Binder substitutions against an adenine-specific DNA methyltransferase

The target was a site-specific DNA-methyltransferase (adenine-specific).

Target sequence: MSSPIIPWMGGKRRMAKHILPEFPAHECYVEPFCGGAAMFFMKEPSKVEVINDFDGEVVNLYRVVAHHLDELVRQFRWSLVSRTMFEWTNMQVPQTLTDIQRAARFFYLQQTCFGAKPVSRTFGTATTTPPRLNLLRIEEKLSEAHLRLSRTTVEHLDWQACIKRYDREHTLFYLDPPYLETAGYSPGEFGVEQYQVMAALAGSIKGRMVISINDHPLIREVFAGLRLKEVPFRHNVGGKGGKEVTELIYFNW

Starting minibinder sequence: SEEDEELDNFAANLRGVLQFLVAALRAGADPAAVKRTIRELRYVFKFELQGFPELRAEFLEAVR

Predicted structure:
């Protein structure tokens, strides 16, 4: 078991405890919307593994980790411990960077939302100060991910093309598509109408499909023909009463 | 619990990043660069923001 290099919250660990036990036997594991690939990194390795994303920056990060680890680690030597680096990373135009520089920028940006150390427990402290990275932990994380990715295929395909390429009787597809409320924020990647396409593919492919998505009446209607597991959970952060939310897990078998 | 503390830290960190990006816009940063940066944080849209409706609303407004 390895840890994701795009950070994740304990809520994703809790979700994995509900999803991973439901995975059937398989020889090929495919994530068409890998993103942070949390399920992939937490899952026991299978014989063939594929992670795919339409976002070229995500794909570039994983390919650079898999193939250019030493060069990537050199980008972080001491340059990420300052506020100037945070500002530089957020304002750069990625088109002027090498693939390794883009991967380092993208990785750093994802770290800024996750981590405890720069966030004070007292009100009014340093919430505008960027999170401090632990440079020793960065090299450790990237090295572990490098090993995990060494046998993994990293694809840069549309999600439907990814499914078509790998659809076999012994393939397990785990789909973590955009939530309905945020569909379309990645122009050209995923439109709202594609949920209906996804439901149709779930019924027609040779392999097994698991879909994880937030609760919404339209989603329930679109996937009504599939077996459903509801995973309720509570987020309660500094609020006046917590909000209970539900993740819907759909299966094509 | 430890998971509640993680969620509190996450919300504080994300709000700090959004406040920084809004301040950058007010200071004359390229809106396209800021919008791209916010969109690159889209992995937080799915699971983590479900429990933070006010922060989610702020984030969705910022990416418009």

All structures and binding effects described here were predicted by computation, and none was measured.

1. E40S shortened a glutamate on binder helix 2 that formed a salt bridge with target R105 and lay against F106 and L109. The mutant ranked level with the starting design, which remained the reference. Serine kept the F106 contact and a backbone hydrogen bond to target Q110, while binder T37 gained a hydrogen bond to R105, perhaps offsetting the lost salt bridge.

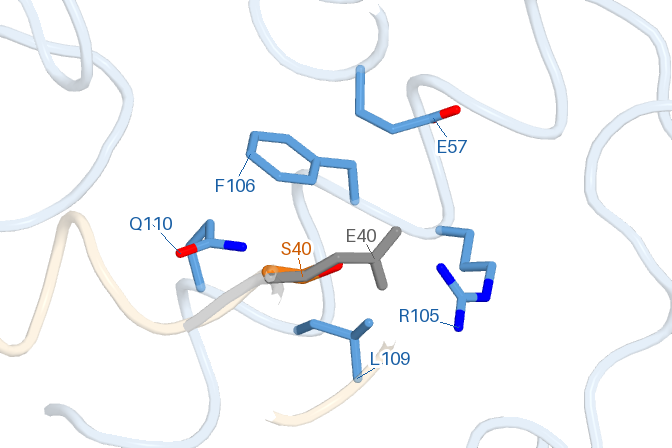
E40S, with the old side chain in gray, the new one in orange, and target residues including R105, F106 and Q110 in blue. Here and below, any dashes link polar atoms that lie close in one sampled model; the discussion ignores those that don't recur across predictions.

2. F52W enlarged a binder loop residue that rested on target V237. It scored below the reference. The tryptophan could not be placed reliably, so contacts did not explain the drop.

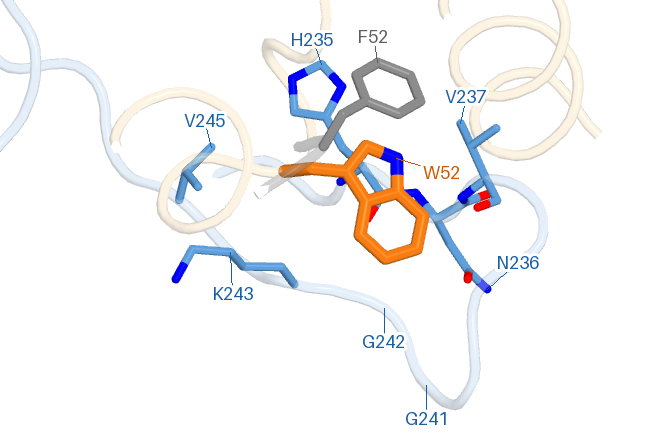
F52W laid onto the earlier design's pose, near target H235, N236 and V237.

3. K46R replaced a helix 2 lysine that paired with target D176, touched Y179 and hydrogen-bonded to the P177 backbone. The substitution was predicted to strengthen binding and entered the reference. In a shifted pose, arginine kept those interactions, reached target P178 and added a hydrogen bond to the D176 backbone. Its broad guanidinium group probably suited a site offering both a negative charge and backbone carbonyls.

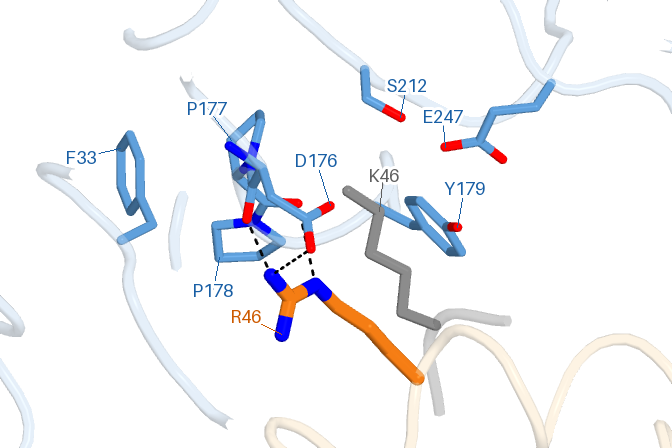
K46R beside target D176, P177, P178 and Y179.

4. F47R put a charge in place of a helix 2 ring that sat among target G11, K12, M15 and F233. The mutant ranked far worse, and the model found no dependable binding pose. Arginine was probably a poor match for a largely nonpolar pocket bordered by a lysine.

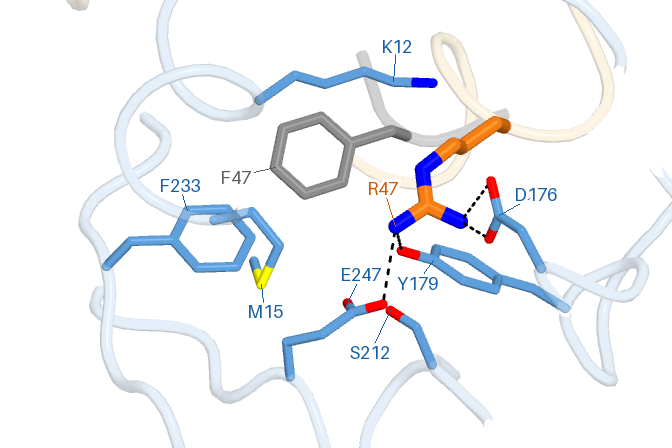
F47R with target K12, M15, F233 and E247.

5. V17Y introduced a large aromatic side chain on helix 1, where valine only grazed target L109, T112 and C113. By the model, this mutant was far less likely to bind. Its placement was uncertain, although a lack of room for tyrosine was one possible cause.

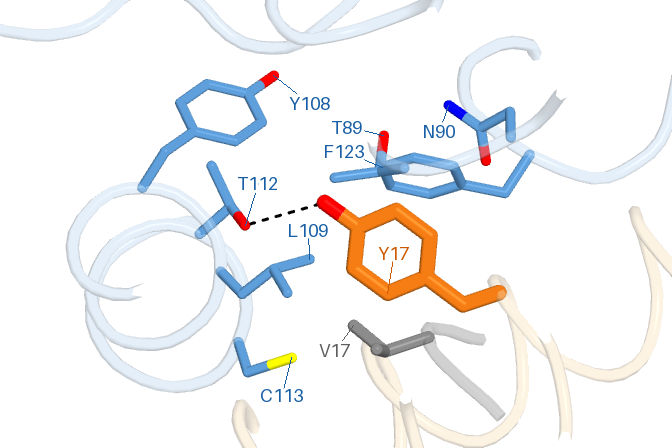
V17Y near target L109, T112 and C113.

6. F47T exchanged the binder ring contacting target G11, K12, M15 and F233 for a small, polar side chain. It scored far below the reference. No reliable pose emerged, but threonine presumably left much of the pocket unfilled.

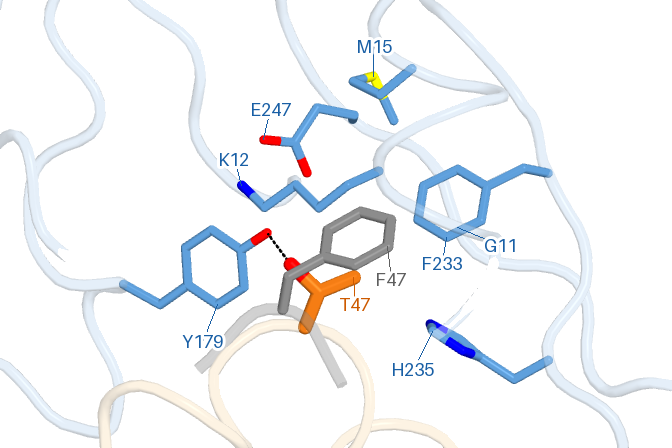
F47T among target G11, K12, M15 and F233.

7. P53T changed the proline at the start of binder helix 3, which made only glancing contact with target K243. The substitution was predicted to weaken binding greatly and left the pose unresolved. So slight a contact did not account for this result. Proline may instead have helped shape the turn between the helices.

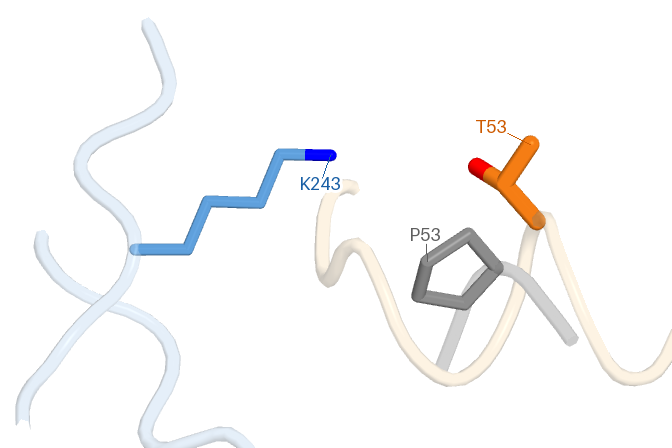
P53T laid onto the earlier design's pose, with target K243.

8. F47A cut the helix 2 side chain facing target G11, K12, M15 and F233 back to a methyl group. The mutant ranked far worse and could not be positioned with confidence. Since alanine added neither charge nor bulk, loss of the ring's packing was the likely cause.

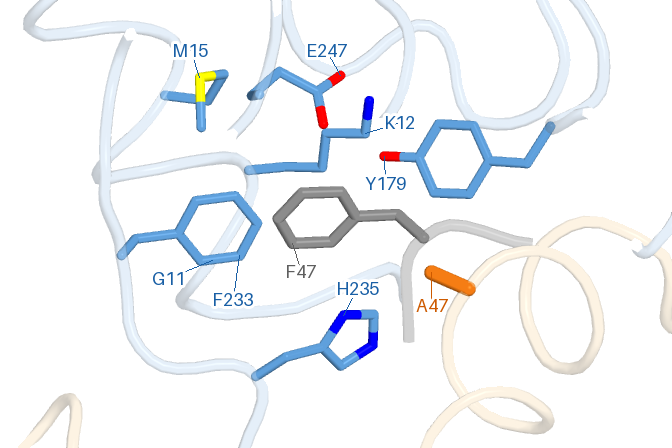
F47A with target G11, K12, M15 and F233.

9. L14F placed a ring on helix 1 where leucine leaned on target C113. The model judged the mutant far less likely to bind and gave it no settled pose. Both side chains were hydrophobic, which suggested a problem of size or shape.

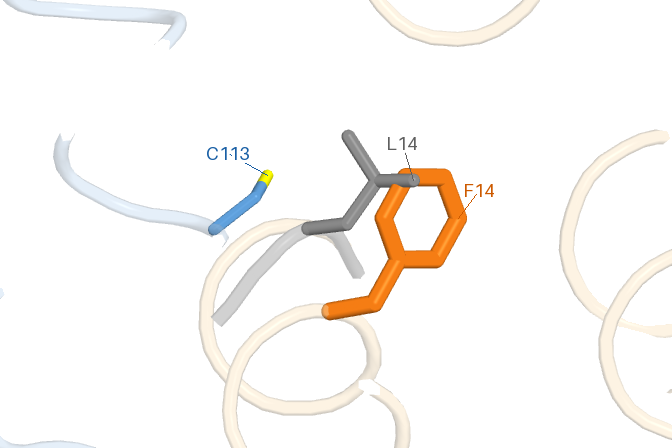
L14F beside target C113.

10. G51F added a side chain at the end of helix 2, where glycine only brushed target H235 and V237. It scored above the reference and was carried forward with K46R. The new ring lay against target F233, H235 and V245, and binder D4 and L7 also gained contacts with H235. Covering this surface probably outweighed the loss of hydrogen bonds from binder T37 to target R105 and from binder Q50 to target Y179.

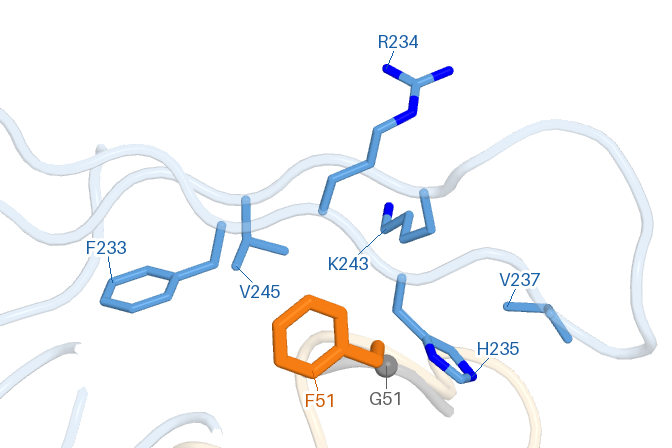
G51F with target F233, H235, V237 and V245.

11. Q19Y altered a helix 1 residue that had no persistent contact with the target. Predicted binding was essentially unchanged, and the substitution was not kept. Tyrosine found no lasting partner either, suggesting that the position contributed little to the interface.

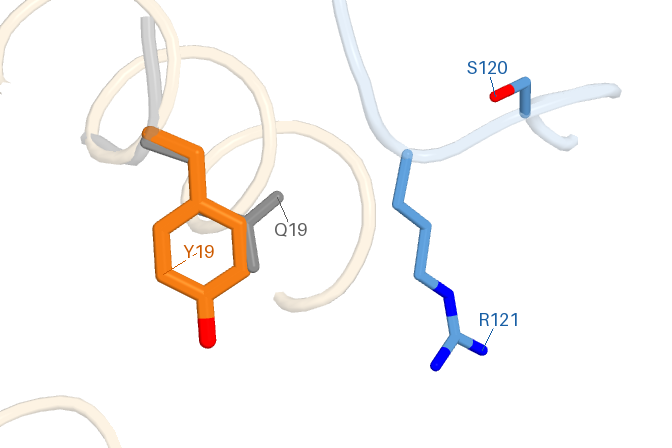
Q19Y near target S120 and R121.

12. F47V put a smaller hydrophobic side chain where the binder's phenylalanine met target G11, K12, M15 and F233. The mutant ranked worse. Valine still touched K12 and M15 but lost G11 and F233, consistent with a pocket that needed a large nonpolar group. The drop was milder than with arginine, threonine or alanine, although the reference now included F51, which may have cushioned it.

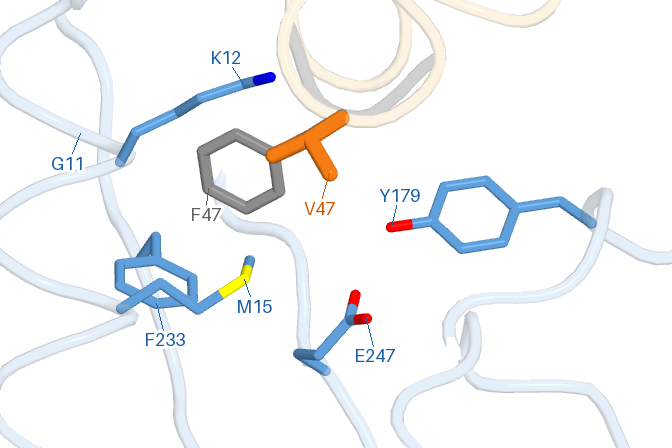
F47V among target G11, K12, M15 and F233.

13. F20S removed a helix 1 ring that contacted target F86, T89 and F123. The mutant ranked better and became the reference. Serine made only marginal contact with target N90, R121 and T122, while binder T37 regained its hydrogen bond to target R105. The local contacts did not explain the gain, though the ring may have hindered seating elsewhere.

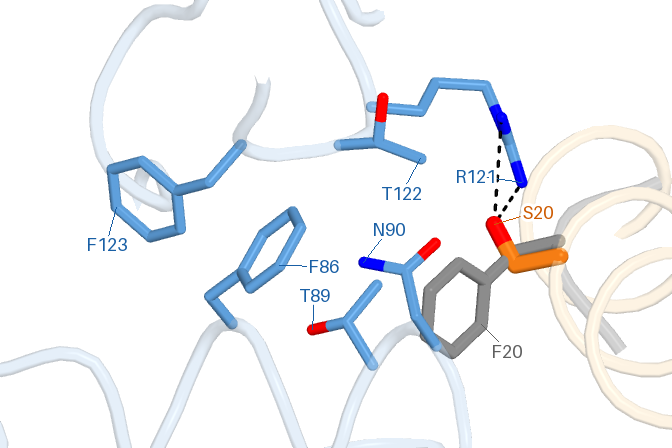
F20S with target F86, T89, N90 and F123.

14. E40S was tried again, now in a reference where binder E40 touched target D55, E57 and F106, with its negative charge close to that of D55. This time it was predicted to strengthen binding and was kept. Serine hydrogen-bonded to D55 and still contacted E57 and F106. Relief of charge repulsion was the likely reason. In mutant 1, before the pose shifted with K46R, the same substitution had instead removed a salt bridge.

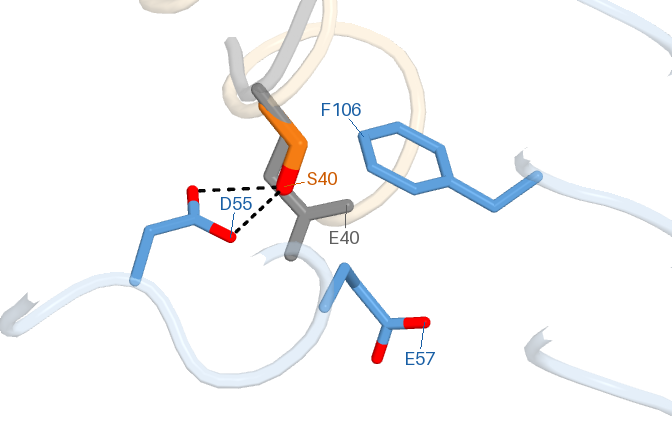
E40S beside target D55, E57 and F106.

15. R46A truncated the binder arginine that formed a salt bridge with target D176, hydrogen-bonded to the D176 and P177 backbone, and lay along Y179. It scored far below the reference. Alanine retained only the Y179 contact and the binder moved, suggesting that the polar network had anchored helix 2.

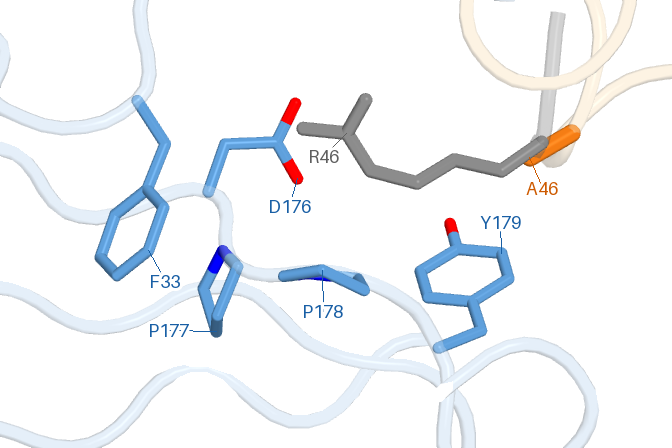
R46A with target D176, P177 and Y179.

16. Y43F removed the hydroxyl from a helix 2 tyrosine that hydrogen-bonded to target D53 and also touched G35, D55, V58 and P178. The model predicted much weaker binding. The pose changed, and phenylalanine contacted only D55 and V58. The hydrogen bond had probably held the ring in place within this partly acidic site.

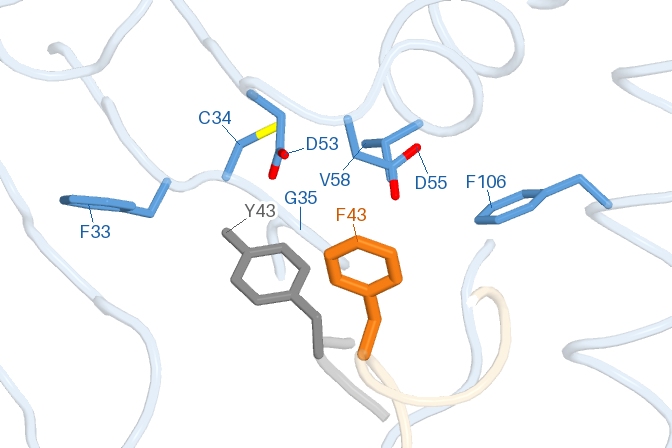
Y43F among target G35, D53, D55 and V58.

17. V44L lengthened a helix 2 side chain that rested on target I6. The mutant ranked about the same, so valine stayed. Leucine kept I6 and also reached target G35 and F106, but binder Y43 lost target V58 and binder F47 lost target K12. The gains and losses may have cancelled.

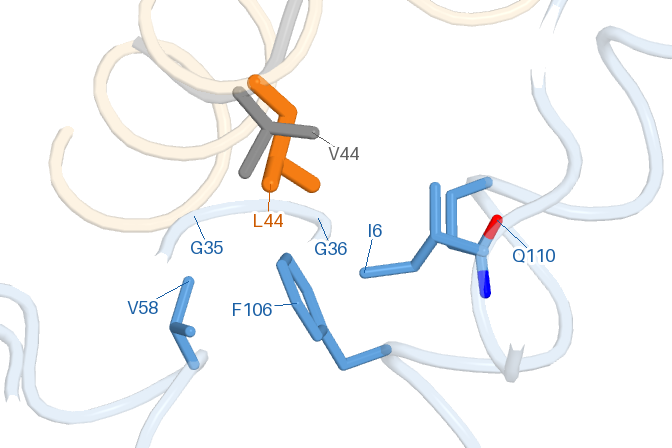
V44L near target I6, G35 and F106.

18. E3Y replaced a glutamate early in helix 1 that touched target G10 and formed a salt bridge with target R14. The mutant ranked far worse. Tyrosine made no stable contact, the pose shifted, and binder D4 and L7 lost their interactions with target H235. The charge pair had likely tethered this end of the helix.

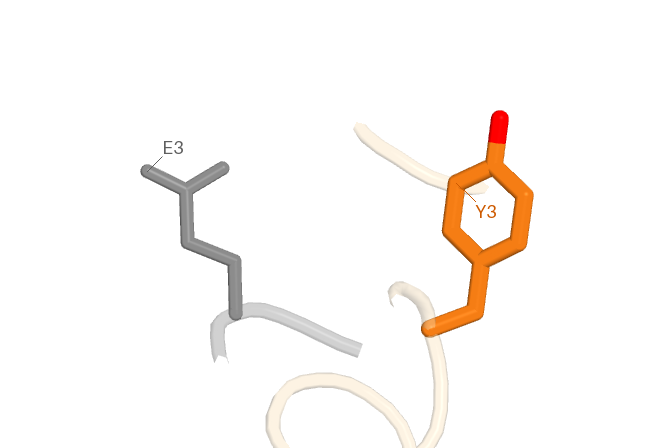
E3Y with the old binder laid onto the new pose and no target residue close enough to be drawn.

The best design was mutant 14, which carried F20S+E40S+K46R+G51F. It ranked far better than the starting design, and its interface was predicted with confidence.

Final sequence: SEEDEELDNFAANLRGVLQSLVAALRAGADPAAVKRTIRSLRYVFRFELQFFPELRAEFLEAVR

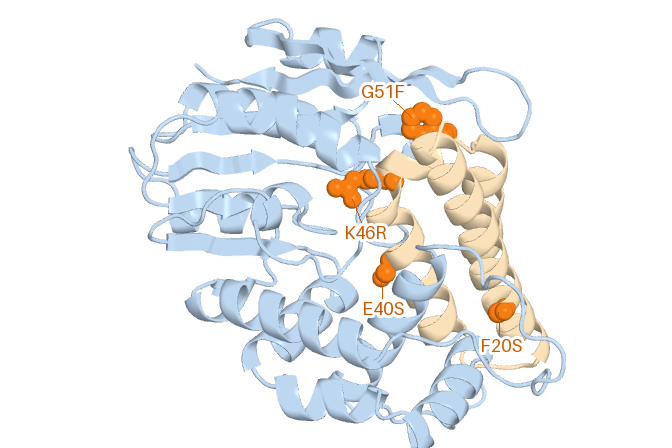
The final complex, with the target in pale blue, the binder in pale orange, and the side chains that differ from the start as orange spheres.

The predictions favored an interface carried mainly by binder helix 2. Its polar anchors were a tyrosine at 43, with its hydroxyl bonded to target D53, and an arginine at 46, engaging target D176 and the adjacent backbone. Phenylalanines at 47 and 51 supplied broad nonpolar contact, the former with target K12, M15 and F233 and the latter with target F233, H235 and V245. On helix 1, the model preferred to keep glutamate at 3, opposite target R14. Serine was favored over phenylalanine at binder position 20, and over glutamate at 40 once that position faced target D55. Position 44 accepted valine or leucine, and 19 accepted glutamine or tyrosine.

The predictions argued against smaller or charged side chains at binder position 47, and against stripping the polar groups from 43 and 46 or the charge from 3. They also disfavored replacing binder P53 with threonine or enlarging L14, V17 or F52 with the aromatics tried. Added aromatic bulk improved predicted binding only at 51, where glycine had left target surface uncovered.